# Nanobody design review for a Prevotellaceae DUF4248 protein

The target is a DUF4248 domain-containing protein from Prevotellaceae, possibly a single domain of it, and the binder is a nanobody (VHH).

Target sequence: MKKDYISKHDLAHEFFPDAERHVAVNHLMRWINRCPPLVEKLRACGYRTKKRYFSPVQREIIYDFIGDP

Starting nanobody: QVQLQESGGGLVAAGGSLRLSCAASGNIFDILVMGWYRQAPGKERELVASIRGIRRTNYADSVKGRFTISRDNAKNTVYLAMASLKPEDTAVYYCAAAEIERLYGREPREEDYQYWGQGTQVTVSS

Here is the predicted structure of the unmutated complex.
Amino acid sequence: MKKDYISKHDLAHEFFPDAERHVAVNHLMRWINRCPPLVEKLRACGYRTKKRYFSPVQREIIYDFIGDP
Amino acid sequence: QVQLQESGGGLVAAGGSLRLSCAASGNIFDILVMGWYRQAPGKERELVASIRGIRRTNYADSVKGRFTISRDNAKNTVYLAMASLKPEDTAVYYCAAAEIERLYGREPREEDYQYWGQGTQVTVSS
């Protein structure tokens, strides 16, 4: 079981708890996609656009670039 | 274009408290970092505090433990709570903001901030 994986929706909720889920996901993914080195690192760790989850490693990479929720 | 509007400045006695607000409007979706700078007469503008994302904060040594920066993303507003104010905190306080593309995950320098407010005066009397 992959207990430490987090969905895009759940991570976006951490960053934007007061926003509607779709708005929160949109905002988080815009921040990520507007930073090419972040996208590159995520892809090197197995991230693909269709994936709905981030691994623990990918989550830490996101925090390093865009800060803590 | 992003507009920043500060409020909450004024005259306060030494030892007192004040809360500054900075409301952001316009194309704010890509703003990753917001911060407060201050400039006293005859001195260079200096960083007071910055906030990256939602909760990653940074403070000048001179204000650590006395000032708190926070961000209300629902209102697109950043705050600077100032306590235990000293006369040397007297300055014009400026709100500033930087977009994610300018930072690439590094801490912002003053030149990385693209948008600036007009400033609000804080005067701390003895």

The target site combines helical residues (F15, H27, R30, W31, R34 and Y63 to I66) with loop residues (F16, C35 and G67 to P69). Numbering is sequential along each chain and follows no antibody scheme.

All structures and effects on binding are computational predictions, and none is measured. Each variant is made from and compared with the reference, the best design so far. The first reference is the starting nanobody, which has no reliable placement on the target.

1. D30E, in CDR1, leaves predicted binding about the same. The mutation keeps the negative charge and adds one methylene of reach. Neither design settles into a dependable pose, so there are no contacts to compare, and D30 stays.

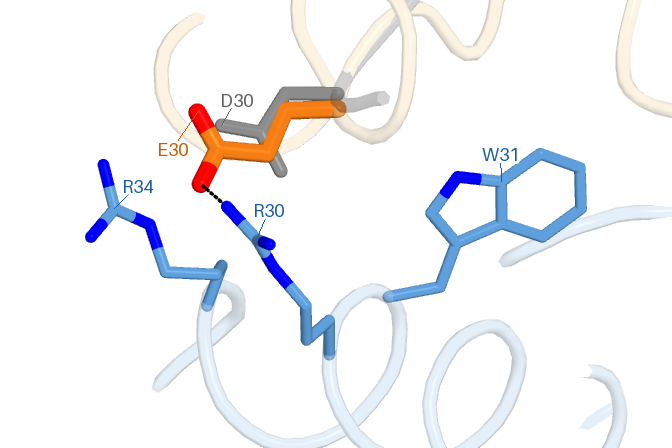
D30E near target R30, W31 and R34, with the old side chain gray, the new one orange and target residues blue. Here and below, any dashes link polar atoms that lie close in one sampled model; the text goes by what most predictions agree on, which may be fewer bonds.

2. Y104F, in CDR3, makes no appreciable difference to the modelled interaction. Removing the hydroxyl while keeping the ring leaves the nanobody's placement uncertain, and the reference is unchanged.

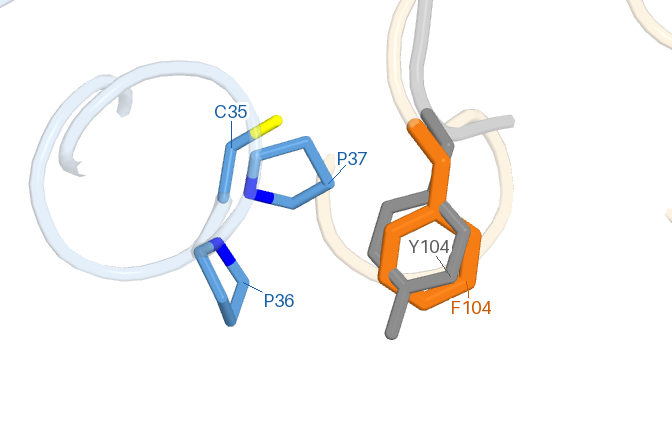
Y104F with target C35, P36 and P37.

3. Y104N gives a better predicted binder. A pose emerges in which the small, polar asparagine rests against target P37. Since phenylalanine does not help here, shedding the bulky ring may be what lets CDR3 approach the target. N104 is carried forward.

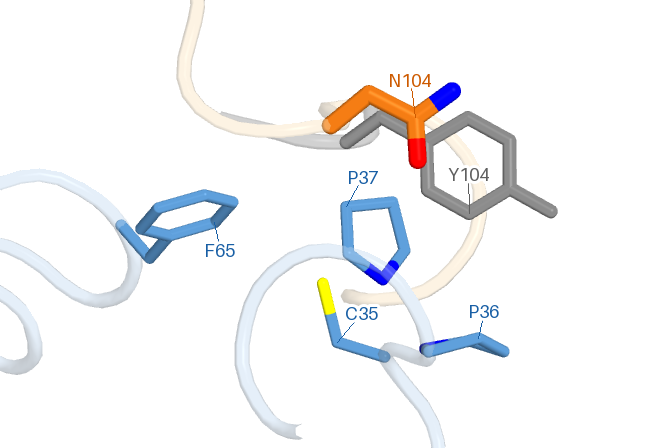
Y104N beside target C35, P36, P37 and F65.

4. With L103M, also in CDR3, the modelled interaction gets much stronger. Leucine has no consistent target contact, whereas methionine grazes target C35, P37 and F65, and binder R52 gains packing against target G67. The flexible, unbranched chain may fit this nonpolar patch more easily, though such light contacts hardly explain the size of the gain. This variant becomes the reference.

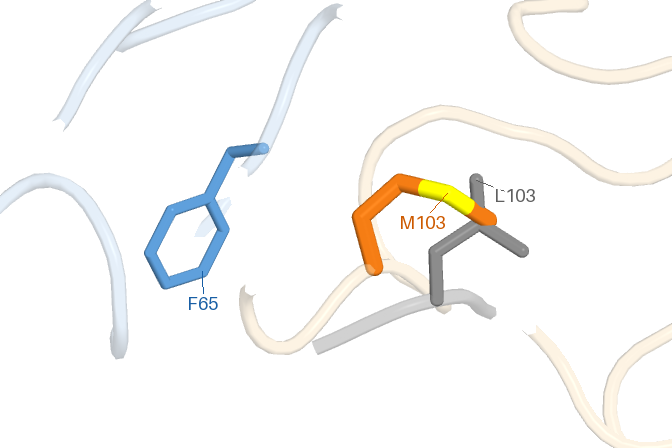
L103M next to target F65.

5. I100R, in CDR3, produces a far poorer predicted binder. Isoleucine packs against target W31 and C35; with arginine, the nanobody can no longer be placed reliably. A long, charged chain probably suits this hydrophobic spot badly, especially with target R34 nearby. I100 is retained.

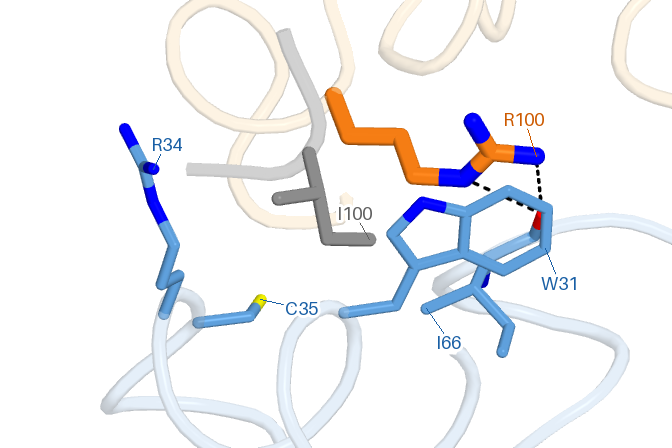
I100R among target W31, R34, C35 and I66.

6. I54A in CDR2, together with M103L, weakens the modelled interaction. Alanine preserves isoleucine's backbone hydrogen bond to target D68 and its packing on P69. Leucine at 103 still brushes target C35 and F65 but no longer P37, while binder E101 gains packing on target R34. Undoing the helpful methionine mutation is a plausible cause, but this pair does not separate the two effects. Neither is kept.

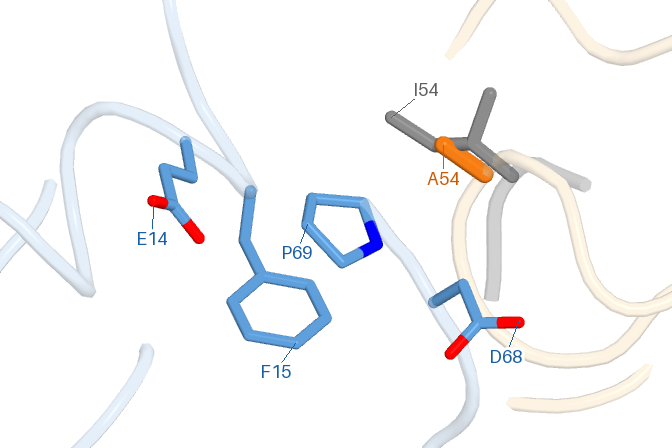
I54A with target E14, F15, D68 and P69.

7. I54G is about as good a predicted binder as the reference. Glycine gives up the packing on target P69 but holds the main-chain hydrogen bond to D68. The isoleucine side chain therefore seems to add little, which also points toward M103L as the liability in the previous variant. The reference keeps I54.

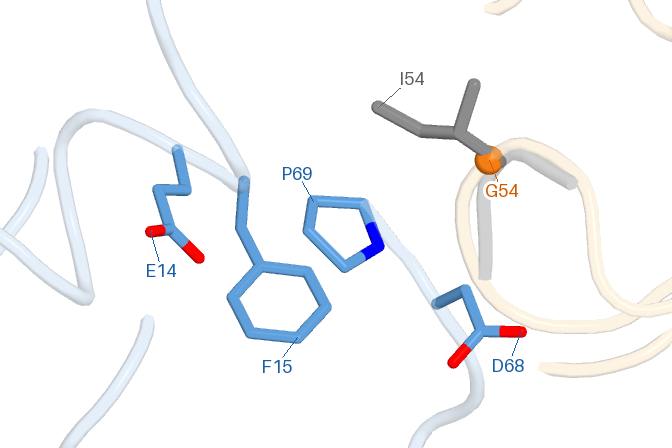
I54G near target E14, F15, D68 and P69.

8. Predicted binding holds steady with E101D, in CDR3. Both acids form a salt bridge with target R34, so this pairing appears to tolerate a shorter side chain. E101 remains.

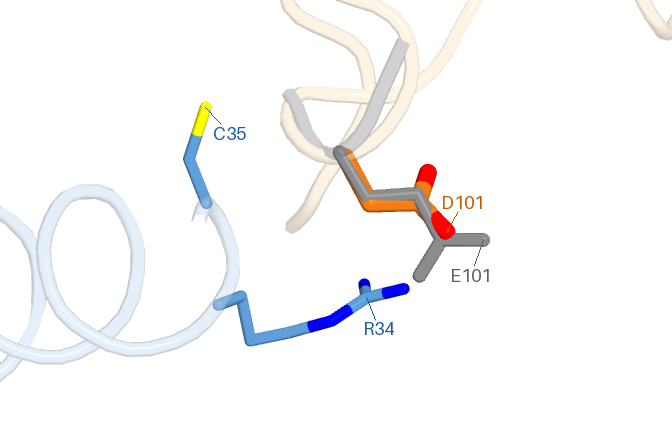
E101D alongside target R34 and C35.

9. Combining R56Y, in CDR2, with E101D makes the modelled interaction much weaker. Arginine forms salt bridges with target D64 and D68. Tyrosine keeps the packing on target G67 and D68 and adds Y63, but a neutral ring cannot replace those charge pairs. Binder G53 also loses its backbone hydrogen bond to target I66. D101 still bridges to target R34, and both it and binder I100 gain packing there. Because E101D alone is neutral, R56Y is the likely cause. Both mutations are dropped.

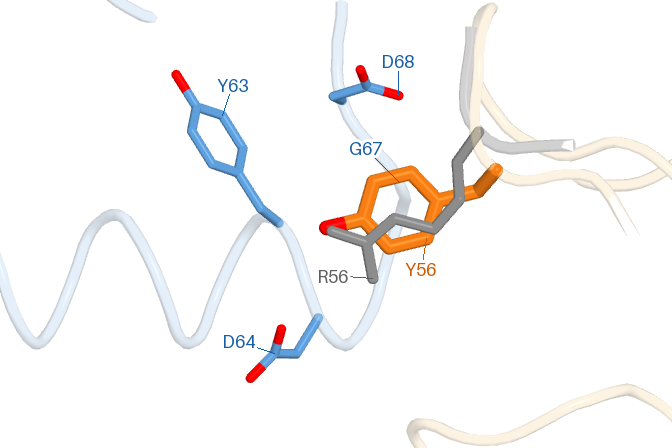
R56Y with target Y63, D64, G67 and D68.

10. D30F leaves the modelled interaction roughly level. Aspartate's salt bridges to target R30 and R34 give way to ring packing on R30, W31 and R34. Binder F29 gains contact with target W31 but loses its backbone hydrogen bond to H27, and binder I100 picks up target R34. Added packing seems to offset the lost polar contacts, and D30 stays.

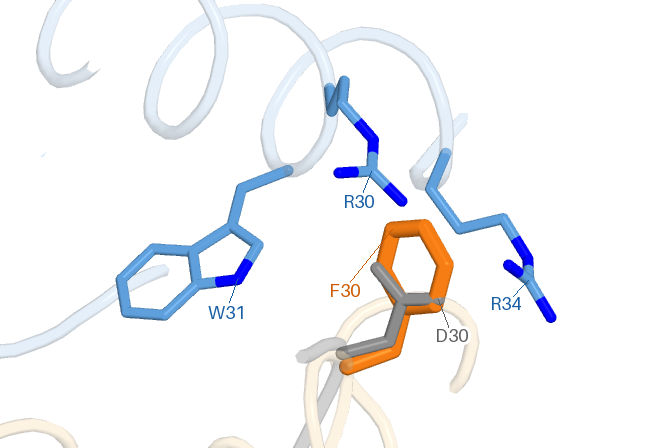
D30F beside target R30, W31 and R34.

11. I54W strengthens the modelled interaction. Tryptophan retains the backbone bond to target D68 and the contact with P69, then adds packing on target F15 and a hydrogen bond to its backbone. Binder M103 also settles against target F65. Where removing the side chain changes little, the large indole probably helps by reaching surface that isoleucine misses and bringing a hydrogen-bond donor to it. W54 joins the reference.

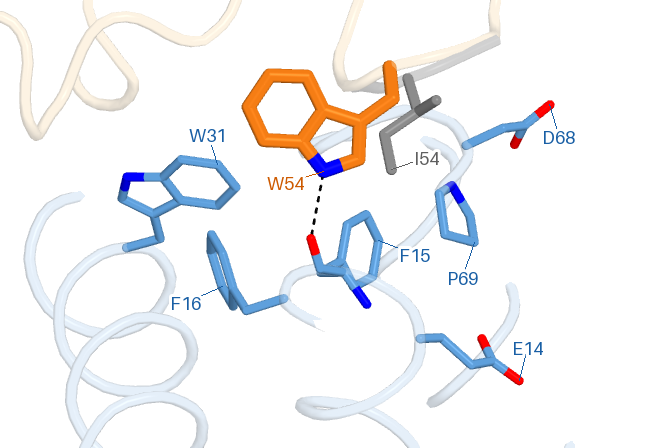
I54W among target E14, F15, F16, W31, D68 and P69.

12. R56K yields a poorer predicted binder. Lysine keeps the positive charge, yet loses the salt bridges to target D64 and D68 and packs only on G67. Binder W54 and R55 both lose backbone hydrogen bonds to target D68, while binder R52 trades packing on G67 for a hydrogen bond to the target F65 backbone. Charge alone seems insufficient: arginine's broad guanidinium group may be needed to span both acids and hold CDR2 in register. R56 is kept.

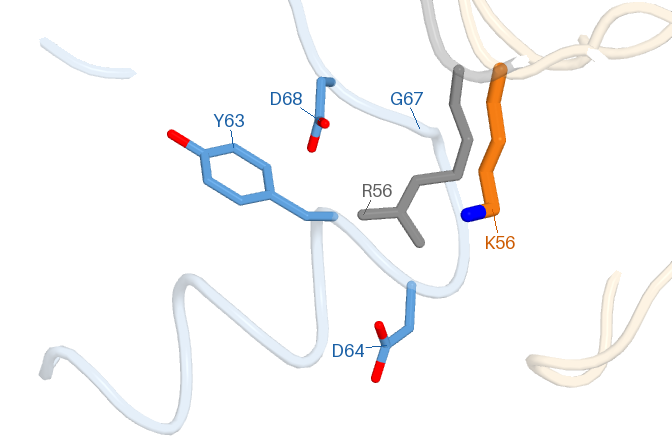
R56K near target Y63, D64, G67 and D68.

13. The modelled interaction gets far weaker with I100L. Leucine still meets target W31 but contacts R34 in place of C35, and binder M103 loses its packing on target F65. The two isomers are similarly hydrophobic, so shape is the likely issue, with isoleucine's branch near the backbone perhaps seating CDR3 better. The reference stands.

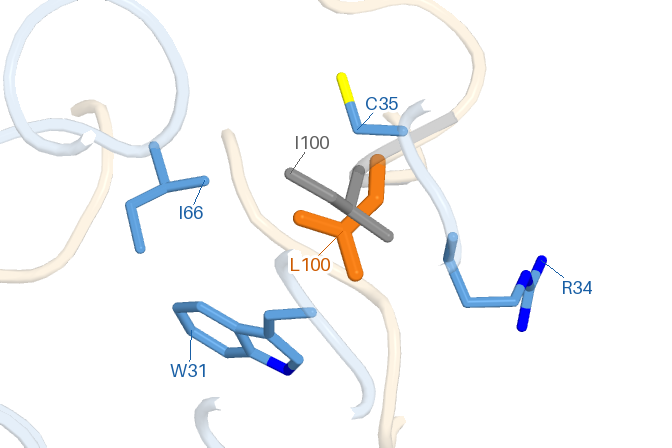
I100L with target W31, R34, C35 and I66.

14. F29L and L32V, both in CDR1, together make a better predicted binder. Position 29 keeps its backbone hydrogen bonds to target H27 and W31 and its packing on H27 and R30. Position 32 still lies against target W31 and I66. Smaller hydrophobic side chains may fit more comfortably, but the unchanged contacts do not explain the gain, and neither mutation can be credited alone. Both are carried forward.

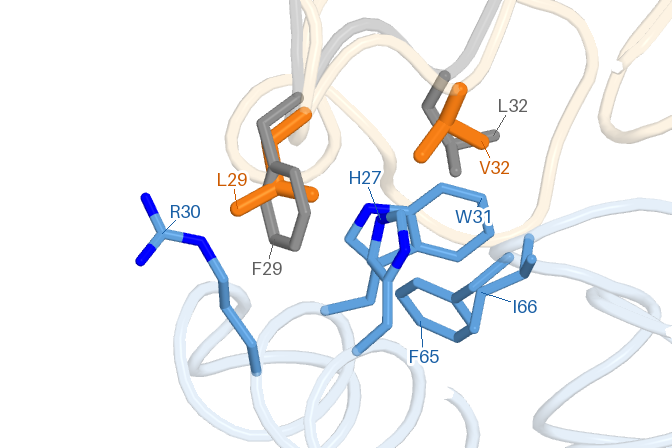
F29L and L32V with target H27, R30, W31, F65 and I66.

15. I100F with G105W, both in CDR3, is a much poorer predicted binder. Phenylalanine keeps target C35 and reaches F65 and I66, but leaves W31. Tryptophan packs on target P37 and F65, where glycine only skims D64 and F65, and binder M103 loses its hold on F65. The two large rings may crowd the loop, though their separate effects are unknown. Neither is adopted.

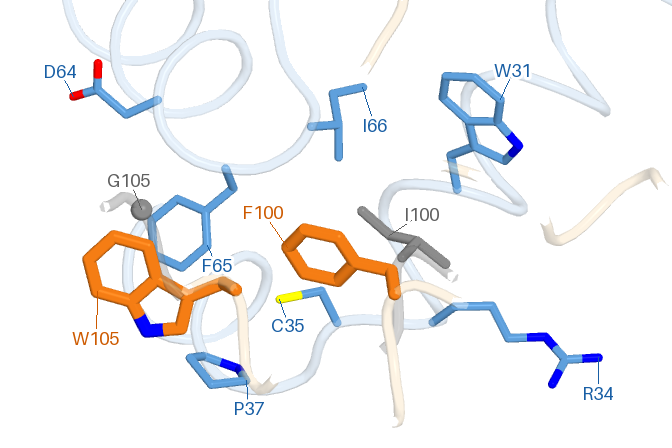
I100F and G105W among target W31, R34, C35, P37, D64, F65 and I66.

16. L29S in CDR1 and R52K in CDR2 bring no clear change in predicted binding. Serine preserves the backbone bonds to target H27 and W31, replacing leucine's packing with a hydrogen bond to R30. Lysine reproduces arginine's hydrogen bonds to the backbone of target D64 and D68 and its packing on I66 and G67. Binder D30 gains a hydrogen bond to target W31, and binder I100 gains contact with target I66. The preserved backbone contacts may explain the tolerance. The reference is unchanged.

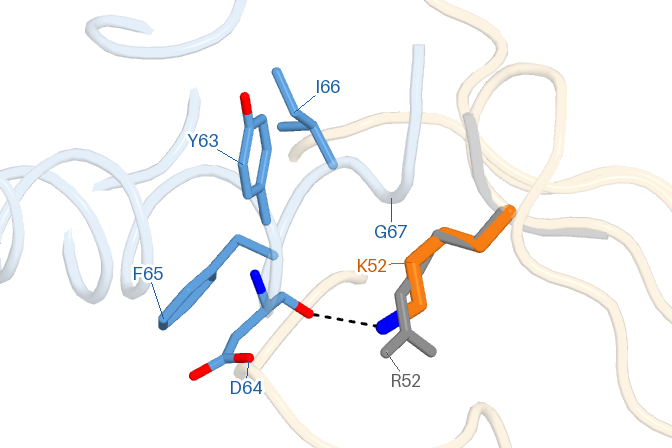
R52K beside target Y63, D64, F65, I66 and G67.

The best design is variant 14, which carries F29L, L32V, I54W, L103M and Y104N. It is a far better predicted binder than the starting nanobody, and its interface is modelled with confidence.

Final nanobody: QVQLQESGGGLVAAGGSLRLSCAASGNILDIVVMGWYRQAPGKERELVASIRGWRRTNYADSVKGRFTISRDNAKNTVYLAMASLKPEDTAVYYCAAAEIERMNGREPREEDYQYWGQGTQVTVSS

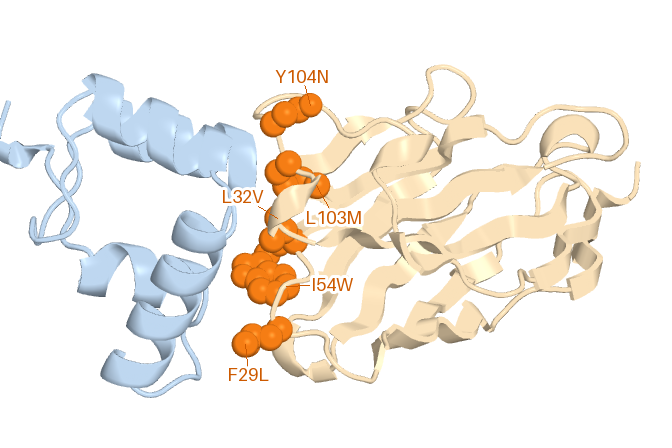
The whole final complex, with the target pale blue, the binder pale orange and side chains that differ from the start as orange spheres.

The predictions favor a CDR2 whose backbone, from positions 52 to 55, hydrogen-bonds with the main chain of target I66 and D68. Two side chains reinforce it: tryptophan at 54, covering target F15, F16 and P69, and arginine at 56, pairing with target D64 and D68. In CDR3 they favor isoleucine at 100 against target W31 and C35, and methionine at 103 against F65. Asparagine is preferred to an aromatic ring at 104, although it is not among the final contacts.

In CDR1, the favored pair is the moderately sized, hydrophobic L29 and V32, spanning target H27, R30, W31 and I66. There is some latitude at binder position 30, where aspartate and phenylalanine fare alike, and at 101, where either acid serves. The predictions argue against replacing binder R56 or I100, even with close relatives such as lysine and leucine, against returning to leucine at 103, and against adding bulky rings at 100 and 105 together.